User: The target is a bacterial polymerase nucleotidyl transferase domain-containing protein.

Target sequence: MTKEYILDFLKNNKQLLKEKYNVTKIGLFGSYARDEANEGSDIDLIIETSKKDFFLKSDLKDFLENTFDSKIDIGYLDSIREFYKRRIEKEILYV

Starting antibody Fv, numbered sequentially along each chain: VH: EVTLKESGPALVKPTQTLTLTCTFSGFSAPLSRVGAGWIRQPPGKALEWLANIKLKDKKYYNPSLKNRLTISKDTSKNQVVLTMTNMDPVDTATYYCARIEPQAFSVWGQGTMVTVSS VL: DIQMTQSPSSLSASVGDRVTITCLASEDINNFLAWYQQKPGKAPKLLIYAAKYLQSGVPSRFSGSGSGTDYTLTISSLQPEDFATYYCQQSYNYPYTFGGGTKVEIK

Here is the predicted structure of the unmutated complex.
Amino acid sequence: MTKEYILDFLKNNKQLLKEKYNVTKIGLFGSYARDEANEGSDIDLIIETSKKDFFLKSDLKDFLENTFDSKIDIGYLDSIREFYKRRIEKEILYV
Amino acid sequence: EVTLKESGPALVKPTQTLTLTCTFSGFSAPLSRVGAGWIRQPPGKALEWLANIKLKDKKYYNPSLKNRLTISKDTSKNQVVLTMTNMDPVDTATYYCARIEPQAFSVWGQGTMVTVSS
Amino acid sequence: DIQMTQSPSSLSASVGDRVTITCLASEDINNFLAWYQQKPGKAPKLLIYAAKYLQSGVPSRFSGSGSGTDYTLTISSLQPEDFATYYCQQSYNYPYTFGGGTKVEIK
């Protein structure tokens, strides 16, 4: 599984992510974004949503875990602590 | 460097239960984070999917086999196990285990031939 | 269940030829399609995943294309080692299903 596959899937499903999960912006960071991923690496995602909903975020995580058969870590862009934000923003690949 | 190997009996009598094991080697990730599936191929015929076991032990079975299948992980032995009940001569096939990636079986075992005959 | 129809069931081609194999799904599978190569007496080998992505270690003469219900595997310049049977497989819905296979003979 490659970074390009993950990004293309997210890009091709932006409308589904918006309609079912309220996602308005989504990006990839972490080991996949840095081309350092291996077998069993987590997929790290940053999202913005039109309305925060704990159950929809959980459902999104489950949908993506089933899709990629990989552990998904999802964070909100506006919840990133300032100390880490600069580093993460440099590597985020938005679709 | 990642390898899978199937093991189990080469000959099974009708009505018996088949147990196949798939042993994983060379993985950097623990078995609990690796998805696996089983596929069979009757001699000279197409491939047929049997079962998957995915993250969080989510299990999926081919419904055409009428609940004859059970898939599980034995993490202490780095093994995935398939059990198939009530074997019949039509179940004669090569049985493969494979690693699941999101939309494909990325690494396959060599396969094990199982003949069901009296 | 989603039926996968491969065509042709067999073909003969010369070394250097461009070969195309088609796979038709009975419903839209959203690029959840893989292509496998299987040589006699061997396990299948993944060539293409997600309709178009080349598996690591697979020669660049192999490519995948298509969308929706219609998918194609192309070998741009057939080599002697490409003698094999090729299978498509959908992973969009359970049960996962395979095409019937396409046997490629080099002549």
């Amino acid at each position: 599984m490659t970074k390009e596959y993950i990004l293309d899937f997210l890009k091709n499903n932006k409308q589904l992510l918006k309609e079912k999960y309220n996602v308005t912006k989504i990006g990839l960071f972490g080991s996949y974004a840095r081309d350092e991923a291996n077998e069993g690496s987590d997929i790290d995602l940053i999202i913005e949503t039109s309305k925060k909903d704990f159950f929809l975020k959980s459902d999104l995580k489950d949908f993506l875990e089933n899709t990629f058969d990989s552990k998904i870590d999802i964070g909100y862009l506006d919840s990133i602590r300032e100390f880490y934000k600069r580093r993460i923003e440099k590597e985020i690949l938005y679709v | 460097e990642v390898t899978l190997k199937e093991s189990g009996p080469a000959l099974v009598k009708p009505t018996q239960t088949l147990t196949l094991t798939c042993t994983f080697s060379g993985f950097s990730a623990p078995l609990s984070r690796v998805g696996a599936g089983w596929i069979r191929q009757p001699p000279g015929k197409a491939l047929e999917w049997l079962a998957n076991i995915k993250l969080k032990d989510k299990k999926y079975y081919n419904p055409s086999l009428k609940n004859r299948l059970t898939i599980s992980k034995d993490t202490s032995k780095n093994q995935v196990v398939l059990t198939m009940t009530n074997m019949d001569p039509v179940d004669t096939a090569t049985y493969y285990c494979a690693r699941i990636e999101p939309q494909a079986f990325s690494v396959w075992g060599q396969g094990t031939m199982v003949t069901v005959s009296s | 269940d989603i039926q996968m129809t491969q065509s042709p069931s067999s073909l003969s081609a010369s070394v250097g030829d461009r070969v195309t194999i088609t796979c038709l799904a009975s419903e839209d599978i959203n690029n959840f399609l893989a292509w496998y190569q299987q040589k006699p007496g061997k396990a299948p080998k993944l060539l293409i995943y997600a309709a178009k992505y080349l598996q690591s270690g697979v020669p660049s003469r192999f490519s995948g294309s298509g969308s929706g219900t219609d998918y194609t595997l192309t070998i741009s310049s057939l080599q002697p080692e490409d003698f094999a049977t090729y299978y498509c497989q959908q992973s969009y819905n359970y049960p996962y299903t395979f095409g019937g296979g396409t046997k490629v003979e080099i002549k």

All structures and binding effects here are predictions, not measurements, and may be mistaken.

In which direction does VH R33N push binding?

Model: Upward, by prediction. VH Arg33 in CDR-H1 forms a salt bridge with target Asp42 and a hydrogen bond to the target Gly40 backbone, but sits near the like charge of target Lys71. Asparagine only grazes that lysine. Elsewhere, VH Val2 and Ser28 gain contacts with target Glu39, while VL Lys52 loses its salt bridge to target Asp8. Relieved repulsion and the shifted contacts may both contribute. This mutant becomes the working design.

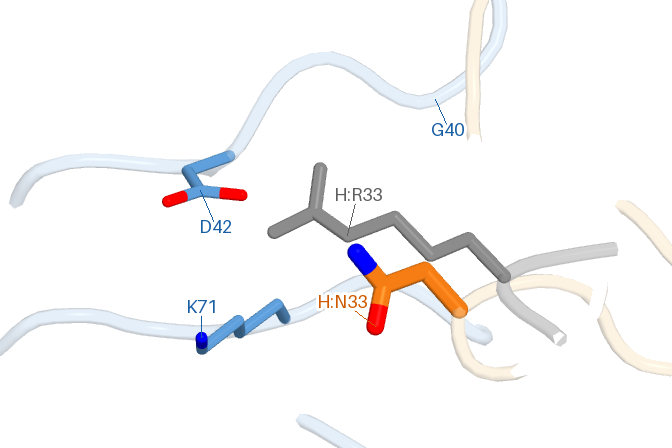
VH R33N, with the old side chain gray, the new one orange, and target Gly40, Asp42 and Lys71 blue. Throughout, dashed lines are the polar contacts of just the one model drawn; some don't hold up in repeat predictions, and the text doesn't count them.

User: Is the VH K54G mutant a stronger binder than the working design, or a weaker one?

Model: A far weaker one, as modelled. VH Lys54 in CDR-H2 hydrogen-bonds to the side chain and backbone of target Asn66 and pairs with target Asp69. Glycine has no side chain to do this, and the mutant cannot be placed reliably on the target. Lysine stays.

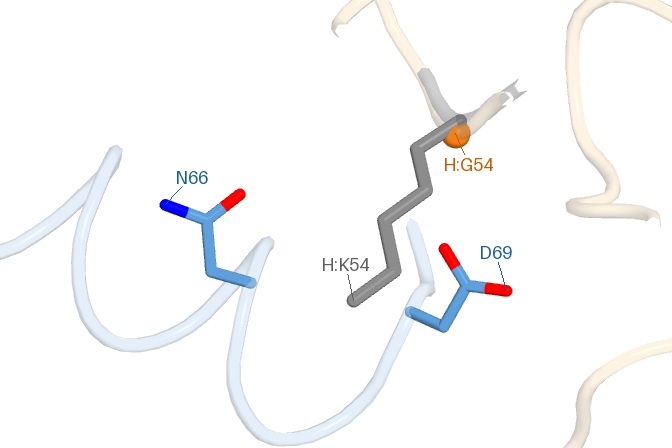
VH K54G beside target Asn66 and Asp69.

User: Is binding impaired by VL F32W?

Model: Not at all; it is predicted to improve. Either ring at this CDR-L1 position rests against target Phe9 and Thr67, and tryptophan's larger surface may cover them better. VH Asn33 also settles against target Lys71. The working design takes the tryptophan.

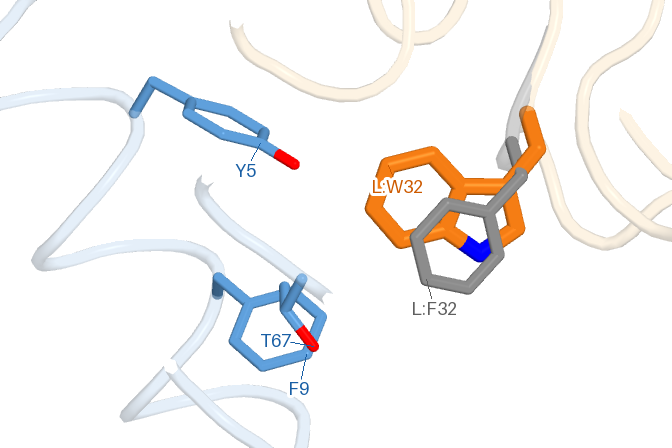
VL F32W with target Tyr5, Phe9 and Thr67.

User: Would you expect VH Q103R to loosen the hold on the target?

Model: No, the predicted hold is about the same. Both residues at this CDR-H3 position lie against target Thr67 and hydrogen-bond through their backbone to target Asp69. The added charge finds no partner, and the working design keeps glutamine.

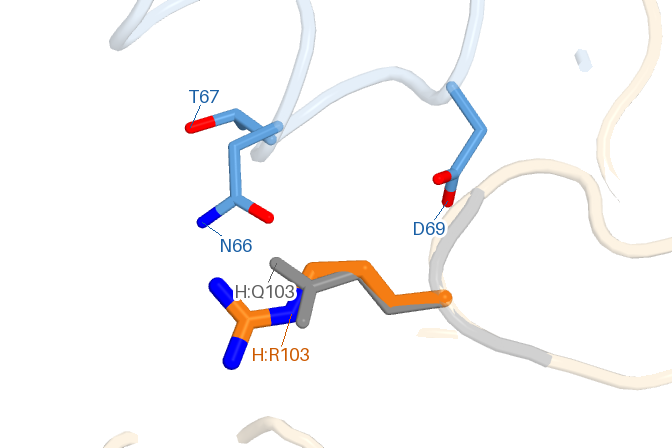
VH Q103R with target Asn66, Thr67 and Asp69.

User: I'm worried VH K54N might wreck binding. Should I be?

Model: Yes, binding is predicted to worsen greatly. Asparagine makes no lasting target contact, giving up lysine's bonds to target Asn66 and Asp69. VH Lys56 gains packing against target Glu65, but VH Asn33 slips off target Lys71. Alongside the glycine result, this suggests the position needs lysine's reach, its charge or both, so lysine stays.

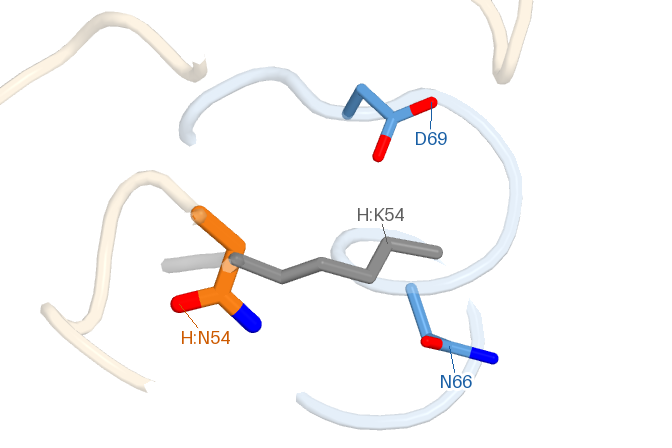
VH K54N beside target Asn66 and Asp69.

User: In which direction does VH K56Y push binding?

Model: Sharply downward, in the predictions. VH Lys56 in CDR-H2 forms salt bridges with Asp62 and Glu65 on a target helix. No dependable bound structure emerges with tyrosine, plausibly because a neutral ring cannot complement that acidic patch. The substitution is dropped.

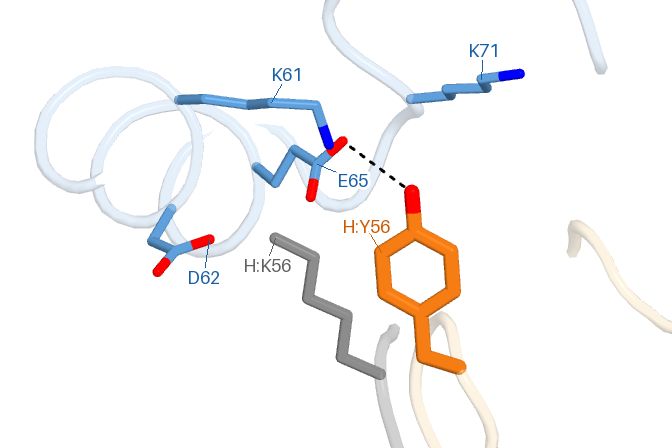
VH K56Y with target Lys61, Asp62, Glu65 and Lys71.

User: Which better describes the VH K58W mutant: stronger than the working design, or weaker?

Model: Much weaker, by prediction. VH Lys58 in CDR-H2 only brushes target Asp62, and the mutant's placement is uncertain, so the contacts don't explain a loss this large. Lysine may attract the acidic helix from a distance, or tryptophan may be too bulky. The working design is unchanged.

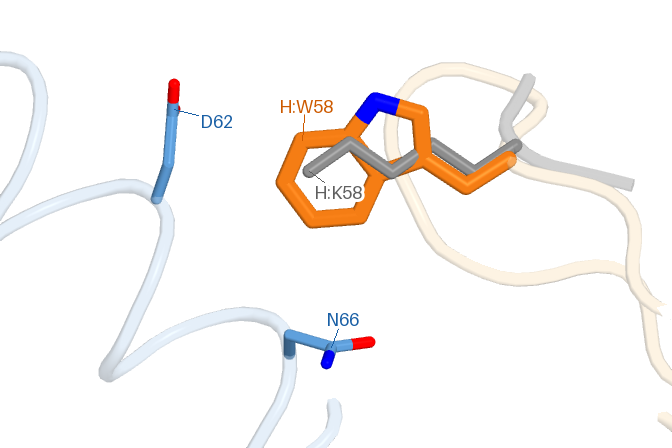
VH K58W near target Asp62 and Asn66.

User: Is binding impaired by VL Y53R?

Model: Yes, predicted binding is severely impaired. VL Tyr53 in CDR-L2 lies against target Tyr5 and Asp8 and hydrogen-bonds to that aspartate. Arginine could in principle pair with the acid, but the mutant yields no convincing complex. The ring's fit against this helix probably matters, and tyrosine is kept.

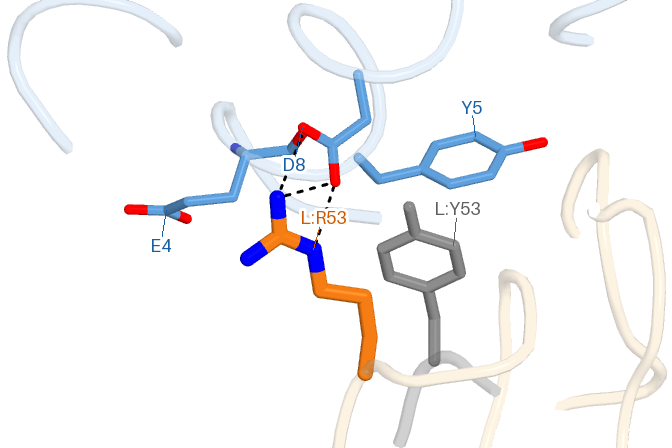
VL Y53R with target Glu4, Tyr5 and Asp8.

User: Would you expect VL Y94F to loosen the hold?

Model: No, the modelled hold is essentially unchanged. Neither ring at this CDR-L3 position touches the target consistently, so the hydroxyl appears dispensable. The working design retains tyrosine.

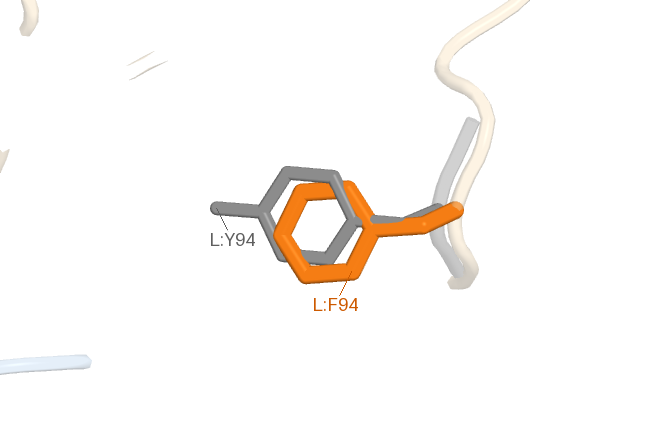
VL Y94F, with no target residue close enough to draw.

User: Should I worry about VH N33S?

Model: Yes, binding is expected to fall steeply. VH Asn33 rests against target Lys71, and with serine the binding arrangement becomes uncertain. Serine may be too short to keep that contact. Since it is also neutral, removing the original arginine's charge is apparently not enough. Asparagine stays.

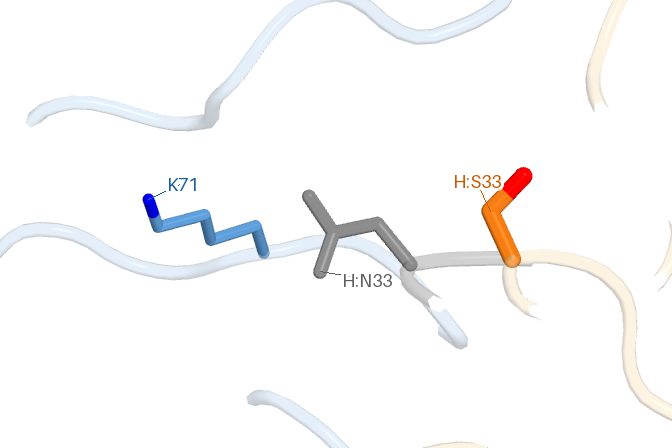
VH N33S beside target Lys71.

User: Which way does VH I100K push binding?

Model: Far downward, as computed. VH Ile100 in CDR-H3 sits against target Asp69. Lysine offers an opposite charge, yet gives no trustworthy bound structure. Isoleucine's branched, nonpolar shape may support the loop where a charge is hard to accommodate. The substitution is set aside.

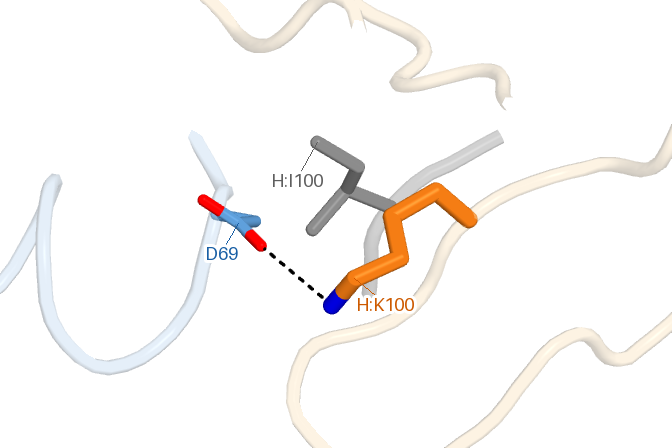
VH I100K beside target Asp69.

User: Is the VH P102A mutant stronger or weaker than the working design?

Model: Stronger, by prediction. VH Pro102 in CDR-H3 nestles against target Met1, Tyr5 and Phe68. Alanine keeps the tyrosine contact, and its backbone hydrogen-bonds to the target Phe68 backbone and to target Asp69. Proline has no amide hydrogen to donate and restricts the backbone, so replacing it probably allows this pairing with the target loop. Alanine joins the working design.

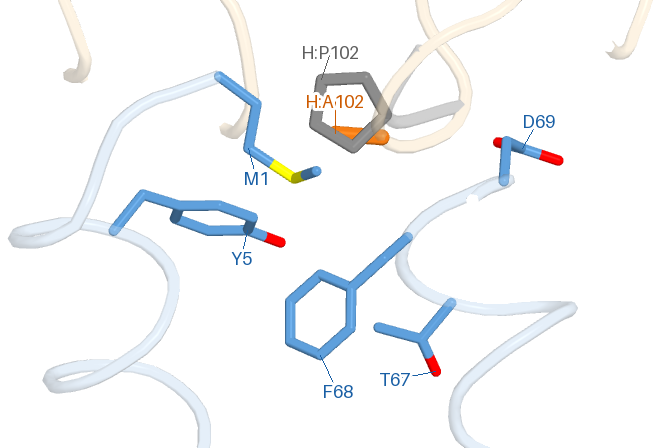
VH P102A with target Met1, Tyr5, Thr67, Phe68 and Asp69.

User: Is binding impaired by VH Q103R/VL W32F?

Model: No, it is predicted to be enhanced. VH Arg103 keeps glutamine's backbone hydrogen bond to target Asp69 and adds a bond to the target Asn66 backbone. VL Phe32 touches target Thr67 but lacks tryptophan's contact with target Phe9. Elsewhere, VH Leu55 reaches target Lys71, and VH Ala102 meets target Met1 while losing its bond to target Asp69.

Neither substitution can take the credit alone. With VH Pro102 present, the arginine makes little difference and tryptophan ranks above phenylalanine, so their effects seem to depend on their surroundings. Both substitutions enter the working design.

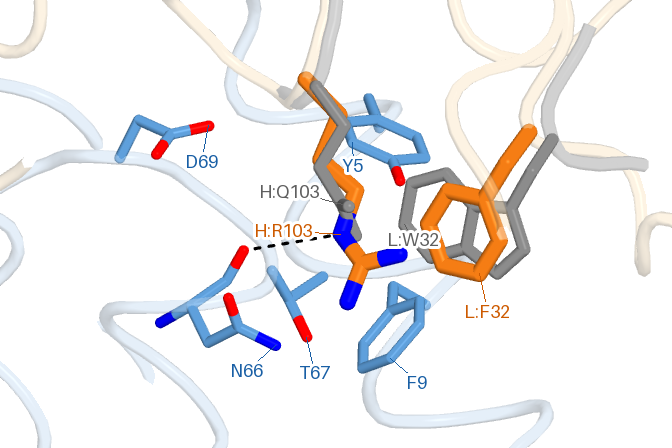
VH Q103R/VL W32F with target Tyr5, Phe9, Asn66, Thr67 and Asp69.

User: Would you expect VH G35V to loosen the hold?

Model: No, the computed hold stays about level. VH Gly35 in CDR-H1 has no regular target contact, whereas valine touches target Asp69. However, VH Leu55 trades target Asp69 and Lys71 for target Glu65, and VH Asn33 also loses that lysine. The gains and losses may cancel, and glycine stays.

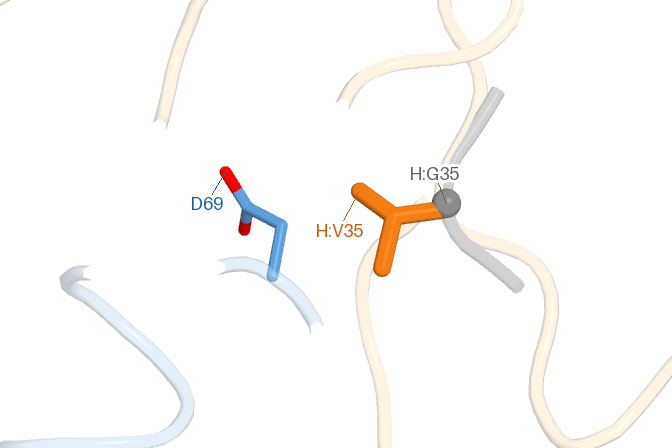
VH G35V beside target Asp69.

User: I'm worried VH E101L might wreck binding. Should I be?

Model: No, it seems to leave predicted binding alone. VH Glu101 in CDR-H3 touches target Met1 and hydrogen-bonds to its backbone, but lies near the like charge of target Glu39. Leucine keeps the packing without the bond or the repulsion, perhaps an even trade. VH Ser28 gains a bond to target Gly40 and VH Arg103 meets target Thr67, while VL Tyr49 loses a bond to target Thr2. The working design keeps glutamate.

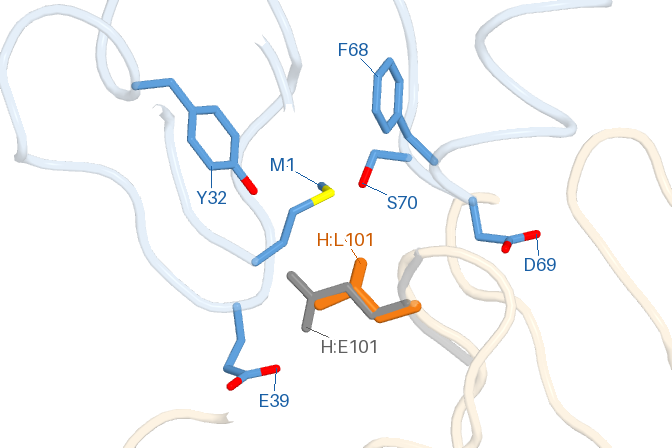
VH E101L with target Met1, Tyr32, Glu39, Phe68, Asp69 and Ser70.

User: In which direction does VH A102P push binding?

Model: Downward, by prediction. Proline contacts target Met1, Tyr5 and Phe68 but forfeits alanine's backbone hydrogen bond with that phenylalanine. A new bond from VH Glu101 to target Ser70 apparently does not compensate. This supports the inference that a free backbone amide matters here, and alanine stays.

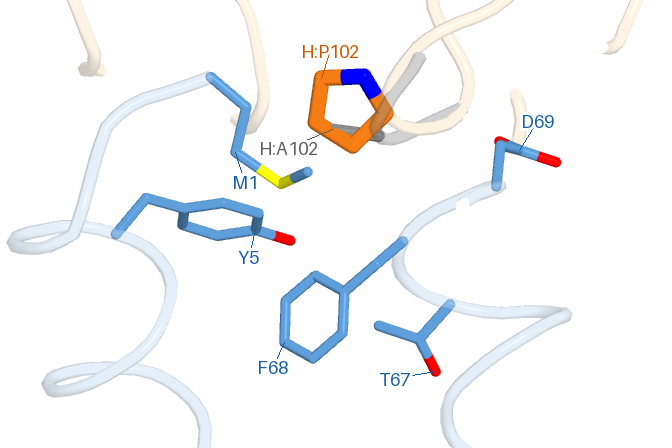
VH A102P with target Met1, Tyr5, Thr67, Phe68 and Asp69.

User: Which design is best overall, and what does this target want from a binder?

Model: The best carries VH R33N/P102A/Q103R with the starting VL, and is predicted to bind far better than the start, with a confidently modelled interface.

Its sequence: VH: EVTLKESGPALVKPTQTLTLTCTFSGFSAPLSNVGAGWIRQPPGKALEWLANIKLKDKKYYNPSLKNRLTISKDTSKNQVVLTMTNMDPVDTATYYCARIEARAFSVWGQGTMVTVSS VL: DIQMTQSPSSLSASVGDRVTITCLASEDINNFLAWYQQKPGKAPKLLIYAAKYLQSGVPSRFSGSGSGTDYTLTISSLQPEDFATYYCQQSYNYPYTFGGGTKVEIK

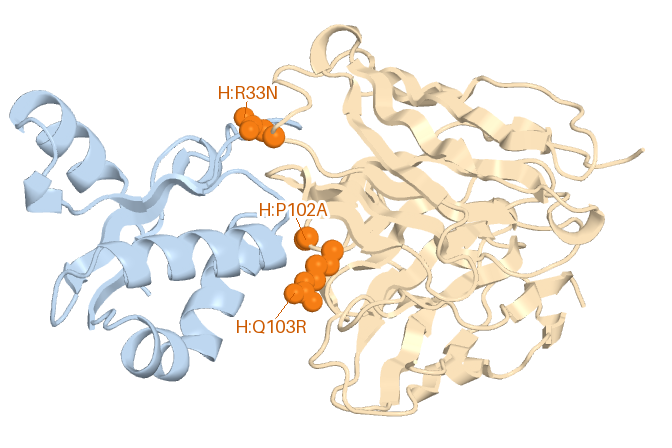
The final complex, with the target pale blue, the binder pale orange, and the side chains of VH R33N/P102A/Q103R as orange spheres.

The predictions favor long, positive side chains facing the target's acidic helix and adjoining loop: VH Lys56 at target Asp62 and Glu65, and VH Lys54 at target Asn66 and Asp69. Beside target Lys71, they prefer VH Asn33 to arginine or serine. In CDR-H3, they favor nonpolar VH Ile100 and small VH Ala102, whose backbone can pair with target Phe68, with VH Arg103 favored in combination with VL Phe32. VL Tyr49, Ala50 and Tyr53 cover target Tyr5, while VH Leu55 lies along target Asp69 to Lys71 and VH Arg99 pairs with target Glu39, though of these binder positions only VL Tyr53 is varied.

VL Y94F, VH G35V and VH E101L are tolerated without predicted gain. The predictions argue against shortening VH Lys54, putting aromatics in place of VH Lys56 or Lys58, blocking the VH Ala102 backbone with proline, or swapping VL Tyr53 or VH Ile100 for a positive residue merely because a target acid is nearby.